# A minibinder against a cyanobacterial response regulator receiver

A phenylalanine at the start of a helix is the landmark of this site on a response regulator receiver protein from Cyanobacteriota. Two isoleucines follow it to form a hydrophobic ridge, with acidic loops on one side and basic residues farther along the helix.

Target sequence: MDTAKILIVEDEFIIAKGLARKLEKLGYQVVGTIASGEEALSQIEETDPDLVLMDILIEGEMDGIETATEVLQKFKIPVIYLTAYGDDKTLQRAEQSGCYGYILKPFKQREVHAAIRMALSKHQQELATI

Starting minibinder, 70 residues: SKYSYKEQQEYALKLRKKYNLSDDEYENLLIYADMVKGDDSEEDFQKFYEKNKDNPRLFKAAQEYIEFLQ

Folding the sequences together gives this model.
């Protein structure tokens, strides 16, 4: 049974570390916690995650939606947004990026777990039909 | 937050040094700070307190860290 590898992109240190701890207790392997889009793109090549959890407001020049667009296009890795922003404009941008989920903070641990399972299942289904 | 990820991490490490926290105590500092941000149950908080109540250095460090994050 393969352990799913998760990359976390979040610029709040305590949130990132808390999420990593919770995911590891659920049986995931957290391969990194990164605060910027530019660093995330570099780390994906090194760690080959199965899924990325992405905040929209992050450090650096790229926001999380711009970063996620590159992740999906370049690496074909599913992205779930985990963010405080729920306004319609941001939601529309996220939808257009082709993301696999959008979770508002604050969130319950099982919401993220369920979203990851559904995203990985959907992605595997899509790979099987290509 | 008004501080970057690196600034938040560096302050936690500063508190680790200030209070001479072991690896386990440092991890518990981070757990406590995460719990205070309101994503854990009262039951989880009580379990954490009972486990750590004999370590006042941990709680002092955690109070400073939470104040810093505000």

All structures and outcomes here are computed, so they are plausible predictions that have not been checked by measurement.

In the starting design, binder helix 1 surrounds target F13 with Y5, Q8 and Q9. Binder helix 2 lays L30, A33 and K37 against target I14, while its D34 pairs with target R21 and K22. Binder Y65 reaches the same isoleucine from helix 4. Every mutation is in the binder, and each mutant is compared with the reference, meaning the best design so far.

## Q8D

Q8D is predicted to be severely damaging. Binder Q8 lies against target F13 and hydrogen-bonds to its backbone and to target E12. The mutant has no reliable placement on the target, so the cause must be inferred: aspartate is shorter, lacks the amide donor, and brings a negative charge toward an acidic loop.

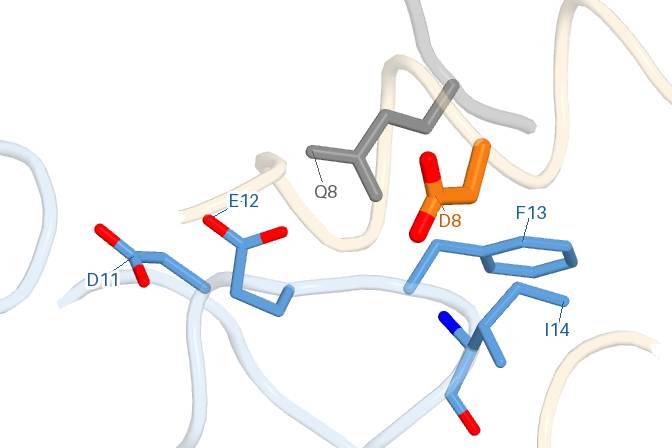
Q8D laid onto the reference pose near target D11, E12, F13 and I14, with the old side chain gray, the new one orange and target residues blue. In every panel, a dashed line is a polar contact in that particular model; some don't hold up in repeat predictions, and the text doesn't count them.

## G38M

With G38M, the modelled interface improves. The glycine in binder helix 2 makes no lasting contact, whereas methionine reaches target I15, P106 and F107, probably burying a hydrophobic patch that was left open. Around target E12, binder K37 gains a salt bridge and S1 gains packing, while Q8 loses its hydrogen bond. This mutant becomes the reference.

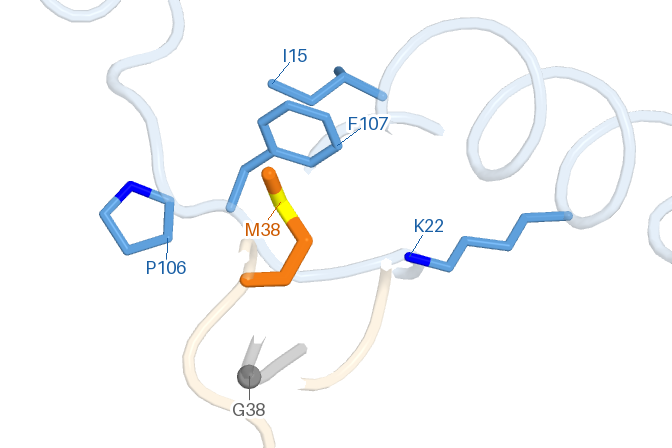
G38M beside target I15, K22, P106 and F107.

## E7Q+K37L

Predicted binding is essentially unchanged by E7Q+K37L, and the reference stays. Binder position 7 has no persistent contact with either side chain. At binder position 37, leucine gives up the salt bridge to target E12 and the packing against I15, and settles on I14. The exchange looks roughly even.

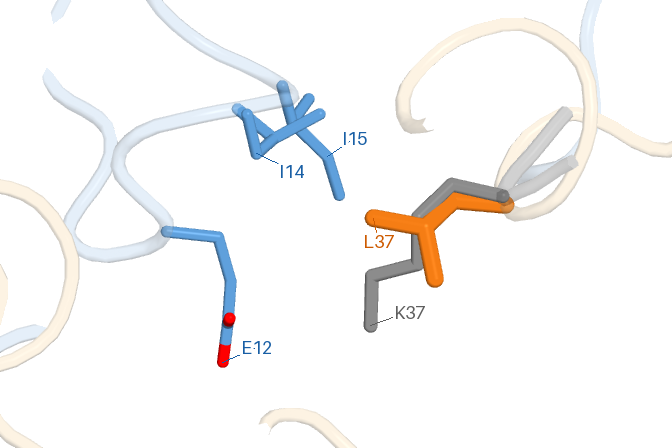
K37L with target E12, I14 and I15.

## L30V+Y65F

Computed binding goes down sharply with L30V+Y65F. In the reference, binder L30 covers target F13 and I14, and binder Y65 also meets I14. The mutant cannot be placed with confidence. A shorter, β-branched valine may fall short of the ridge, but its effect cannot be separated from the loss of the tyrosine hydroxyl.

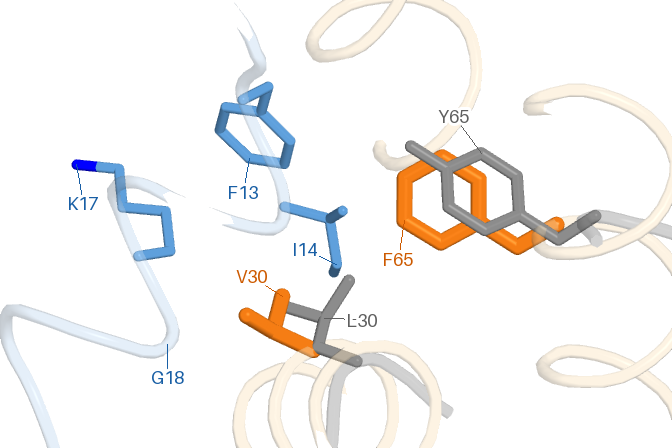
L30V and Y65F near target F13, I14, K17 and G18.

## Y5K+M38F

The predicted effect of Y5K+M38F is strongly negative. Binder Y5 normally nestles among target D11, F13 and A35 and hydrogen-bonds with T33 and E59, an arrangement that a flexible lysine is unlikely to reproduce. The binder methionine on target I15, P106 and F107 also becomes a rigid ring. Either change could explain why no dependable complex emerges.

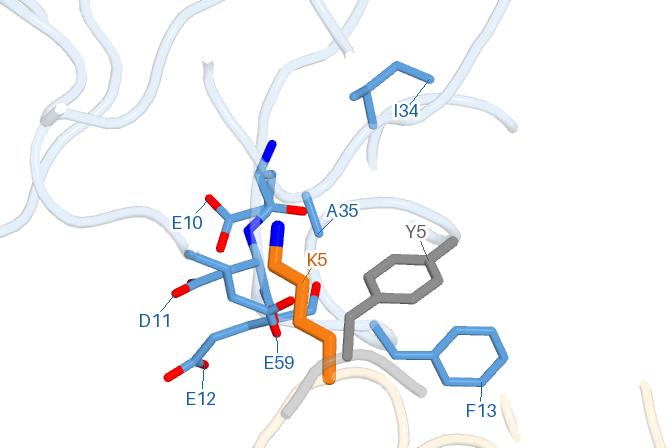
Y5K superimposed on the reference pose, among target D11, F13, A35 and E59.

## Q9E

Q9E is predicted to be tolerated, with no clear gain, and is not kept. Glutamate rests against target F13 as glutamine does, presumably because the two have nearly the same shape. Elsewhere, binder M38 loses its contact with target I15.

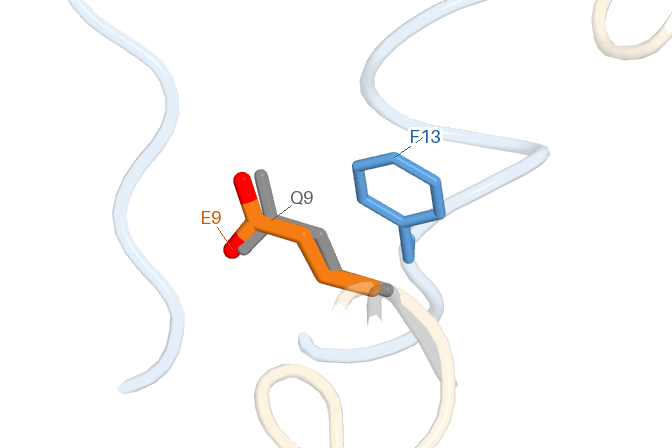
Q9E next to target F13.

## Q8Y+D34H

The modelled interface deteriorates badly with Q8Y+D34H, leaving the binder's position uncertain. Tyrosine may be too bulky to keep the hydrogen bond from binder Q8 to the target F13 backbone. On binder helix 2, histidine removes the carboxylate that sits by target G18 and pairs with K22. Both losses are plausible causes.

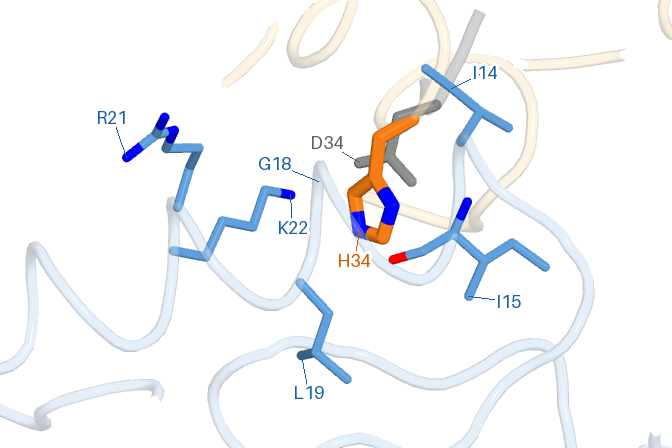
D34H facing the target helix around G18, R21 and K22.

## Q9F+A33W

Predicted binding is greatly reduced by Q9F+A33W. Binder Q9 touches target F13 and the small binder A33 sits against target I14, but the mutant finds no convincing fit. Although aromatic rings suit a hydrophobic ridge chemically, there may be no room for one or both of them.

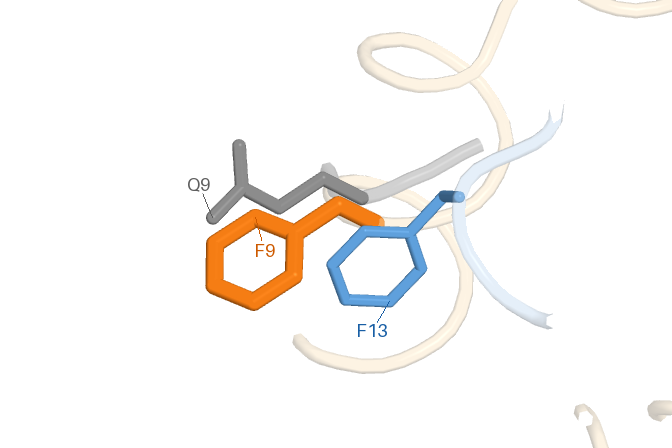
Q9F overlaid on the reference pose beside target F13.

## Y5A+K37G

Y5A+K37G is predicted to be highly damaging. Alanine removes the binder ring held among target D11, F13 and A35. Glycine removes the side chain that reaches target E12 and I15, and may also loosen binder helix 2. With both helices stripped of contacting groups, the lack of a well-defined complex is understandable.

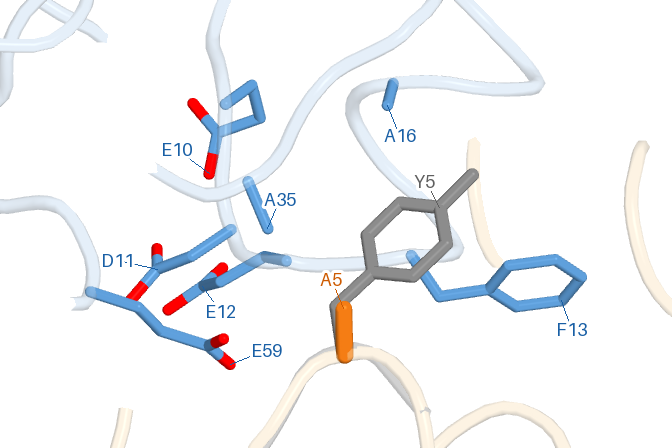
Y5A amid target D11, F13, A16, A35 and E59.

## Y5H+A33V

With Y5H+A33V, computed binding drops steeply and no trustworthy pose remains. Histidine keeps a ring at binder position 5, but is shorter than tyrosine and may miss the hydrogen bond to target T33. Valine could also crowd target I14, where alanine fits.

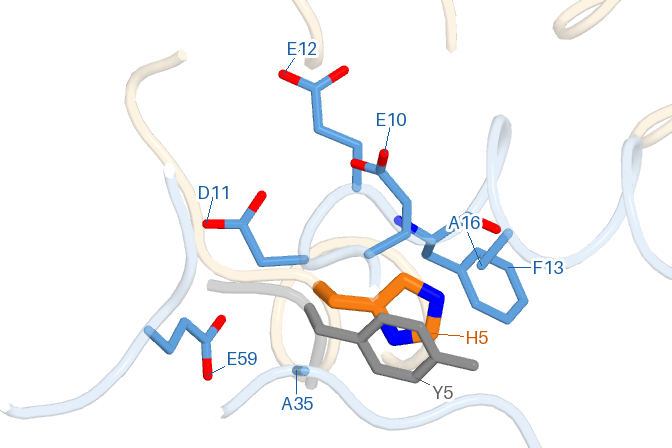
Y5H placed on the reference pose near target D11, F13, A35 and E59.

## S1K+I31Q

The predicted effect of S1K+I31Q is about neutral, so neither mutation is retained. Binder K1 forms salt bridges with target D11 and E59 and a hydrogen bond to the D11 backbone. Binder Q31 still leans on target R21, while binder M38 lets go of target I15. Ion pairs at an exposed chain end may barely repay the cost of displacing water and ordering the lysine.

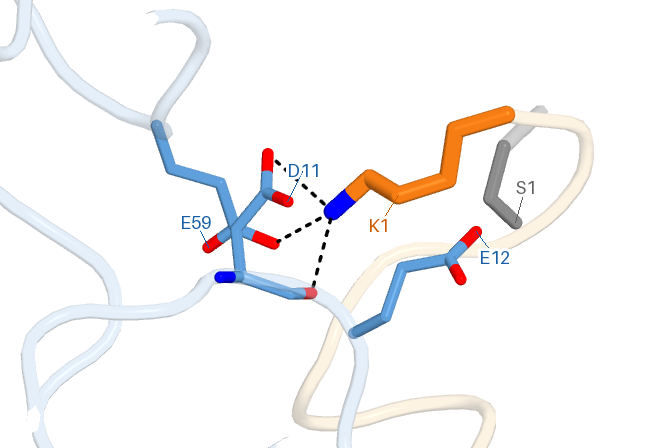
S1K with target D11, E12 and E59.

## L30W

L30W alone has a strongly negative predicted effect. The binder leucine fits against target F13 and I14, and with tryptophan the model no longer settles on a binding mode. The likely reason is that the indole is too large for this spot, however suitable its hydrophobicity.

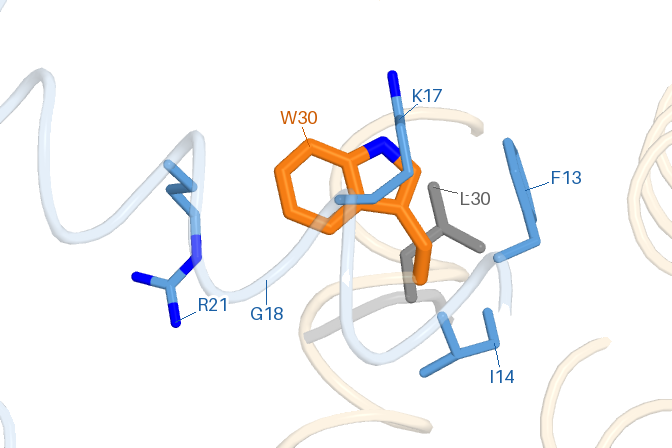
L30W near target F13, I14, K17, G18 and R21.

## Q8F+M38I

Q8F+M38I makes the modelled interface deteriorate severely. Phenylalanine cannot supply the side-chain hydrogen bond from binder position 8 to the target F13 backbone. Isoleucine may lack methionine's reach toward target P106 and F107. Without a credible structure for the complex, neither explanation can be singled out.

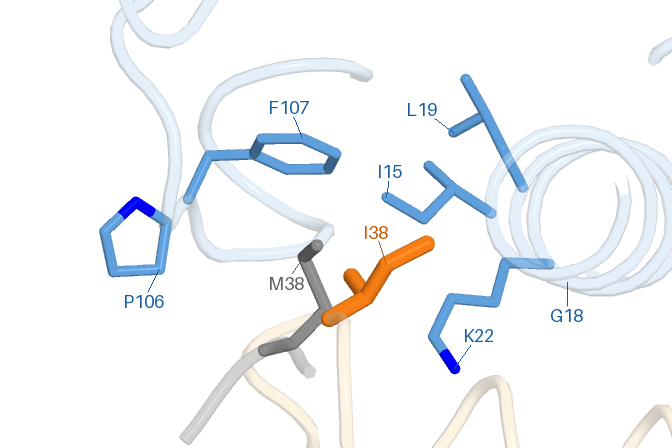
M38I among target I15, L19, K22, P106 and F107.

## Q9E+K37L

Q9E+K37L is predicted to be advantageous, and both mutations join G38M in the reference. Binder E9 stays on target F13, and binder L37 packs against target I14 in place of lysine's contacts with E12 and I15. Binder Q8 regains its hydrogen bond to target E12, while binder S1 stops packing there.

Q9E is neutral alone, as is K37L alongside E7Q, so the benefit seems to depend on the combination. The contacts do not show why.

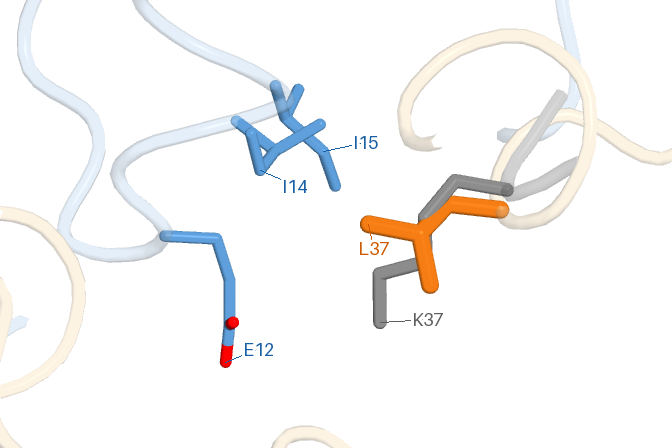
K37L alongside target E12, I14 and I15.

## Y5L+I31G

Computed binding falls a long way with Y5L+I31G, and the docking becomes unreliable. Leucine is hydrophobic but lacks the flat ring and hydroxyl that binder Y5 presents to target F13, A35 and T33. Glycine removes the binder's packing against target R21 and may destabilize helix 2, so both mutations are suspects.

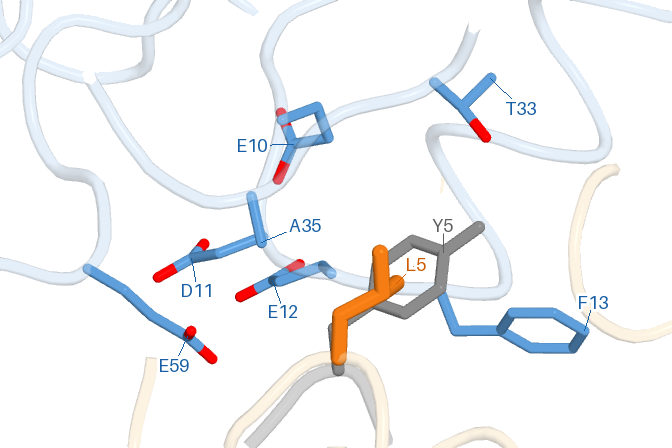
Y5L surrounded by target D11, F13, T33, A35 and E59.

## Y11K

Y11K leaves predicted binding about the same and is not carried forward. Although position 11 belongs to binder helix 1, neither tyrosine nor lysine engages the target consistently, which probably explains the tolerance.

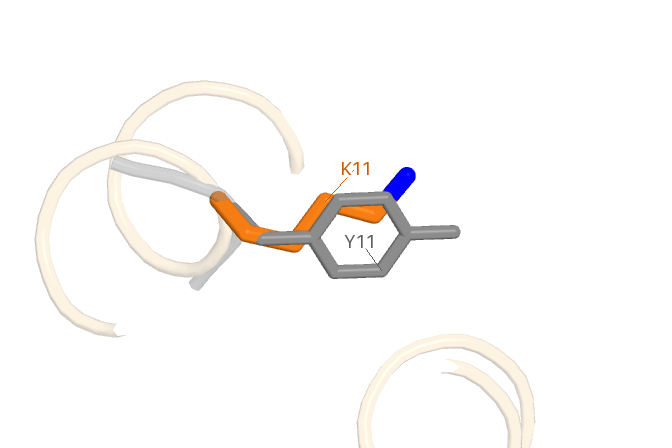
Y11K, with no target residue close enough to be drawn.

## Y3K+Y11K

Predicted binding is reduced with Y3K+Y11K. Neither position holds a steady target contact before or after. Binder K2, however, now pairs with target D11 and touches E12, and binder Q8 loses its hydrogen bond to that glutamate. Since Y11K alone is tolerated, Y3K or the combination may be rearranging the binder's N-terminal loop unfavorably.

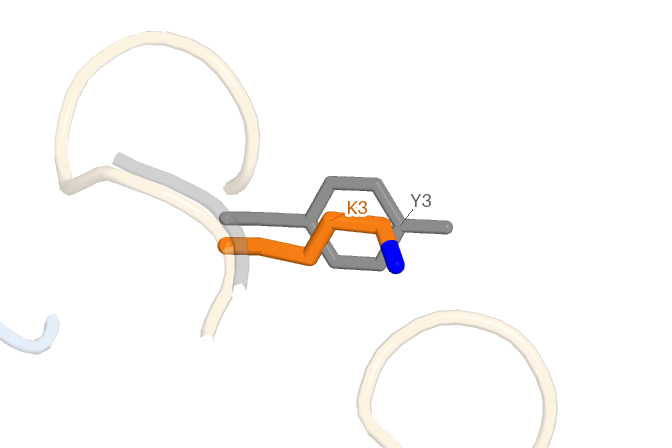
Y3K, with no target residue within drawing range.

## E9K+M38F

E9K+M38F is predicted to be damaging. Binder K9 still lies on target F13, but binder F38 sits on target I14 and I15, abandoning the P106 and F107 that methionine reaches. Binder D34 gains contact with target I14, while binder L37 loses it and binder L30 comes off target F13. The ring appears to disturb its neighbors' packing, though the charge reversal may contribute too.

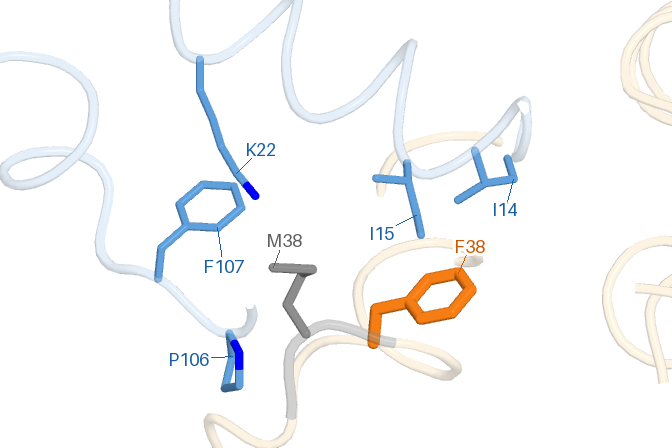
M38F with target I14, I15, K22, P106 and F107.

## K60E+Y65L

Computed binding goes up with K60E+Y65L, and both helix 4 mutations are kept. Binder position 60 has no regular target contact in either form. Binder L65 only grazes target I14, against which the tyrosine packs, and binder L30 also loses its contact with I14. These contacts do not explain the gain, which might come from the binder's internal packing or charge balance.

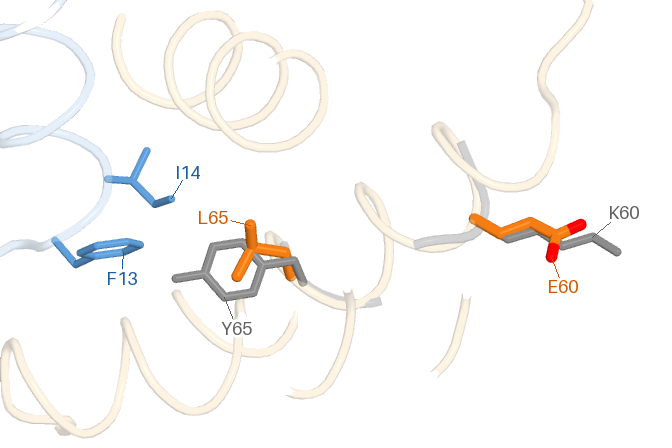
Y65L and K60E, shown with target F13 and I14.

## The final design and what this target wants

The best design carries Q9E+K37L+G38M+K60E+Y65L. Its predicted binding is greatly improved over the start, and its interface is modelled with confidence.

Final sequence: SKYSYKEQEEYALKLRKKYNLSDDEYENLLIYADMVLMDDSEEDFQKFYEKNKDNPRLFEAAQELIEFLQ

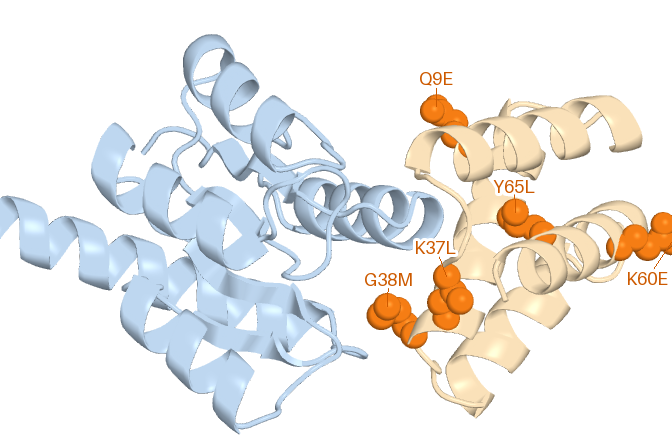
The whole final complex, with the target pale blue, the binder pale orange and side chains that differ from the start as orange spheres.

The predictions favor a binder that encloses target F13 and hydrogen-bonds to the loops around it. On binder helix 1, that means tyrosine at 5, glutamine at 8, and glutamate or glutamine at 9. Every mutant that replaces Y5 or Q8 fares much worse, although only Q8 is ever changed alone.

Along the target ridge of F13, I14 and I15, the models prefer aliphatic side chains of fitting size: binder L30, a small A33 and, together with E9, L37. Binder L69 also meets target I14 in the final complex, while position 65 need not be aromatic. The clearest single gain is a long, flexible methionine at binder position 38, reaching target I15, P106 and F107. At the basic edge, binder E27 and D34 pair with target R21 and K22 respectively, and binder I31 rests against that arginine.

The predictions argue against aspartate at binder position 8 and tryptophan at 30. Less certainly, because the evidence comes from paired mutations, they also disfavor enlarging A33, replacing D34, introducing glycine into helix 2, or putting a ring or β-branch at 38. Extra salt bridges from the binder's N-terminus bring no predicted gain in these mutants, so a close fit over the ridge looks like the better investment.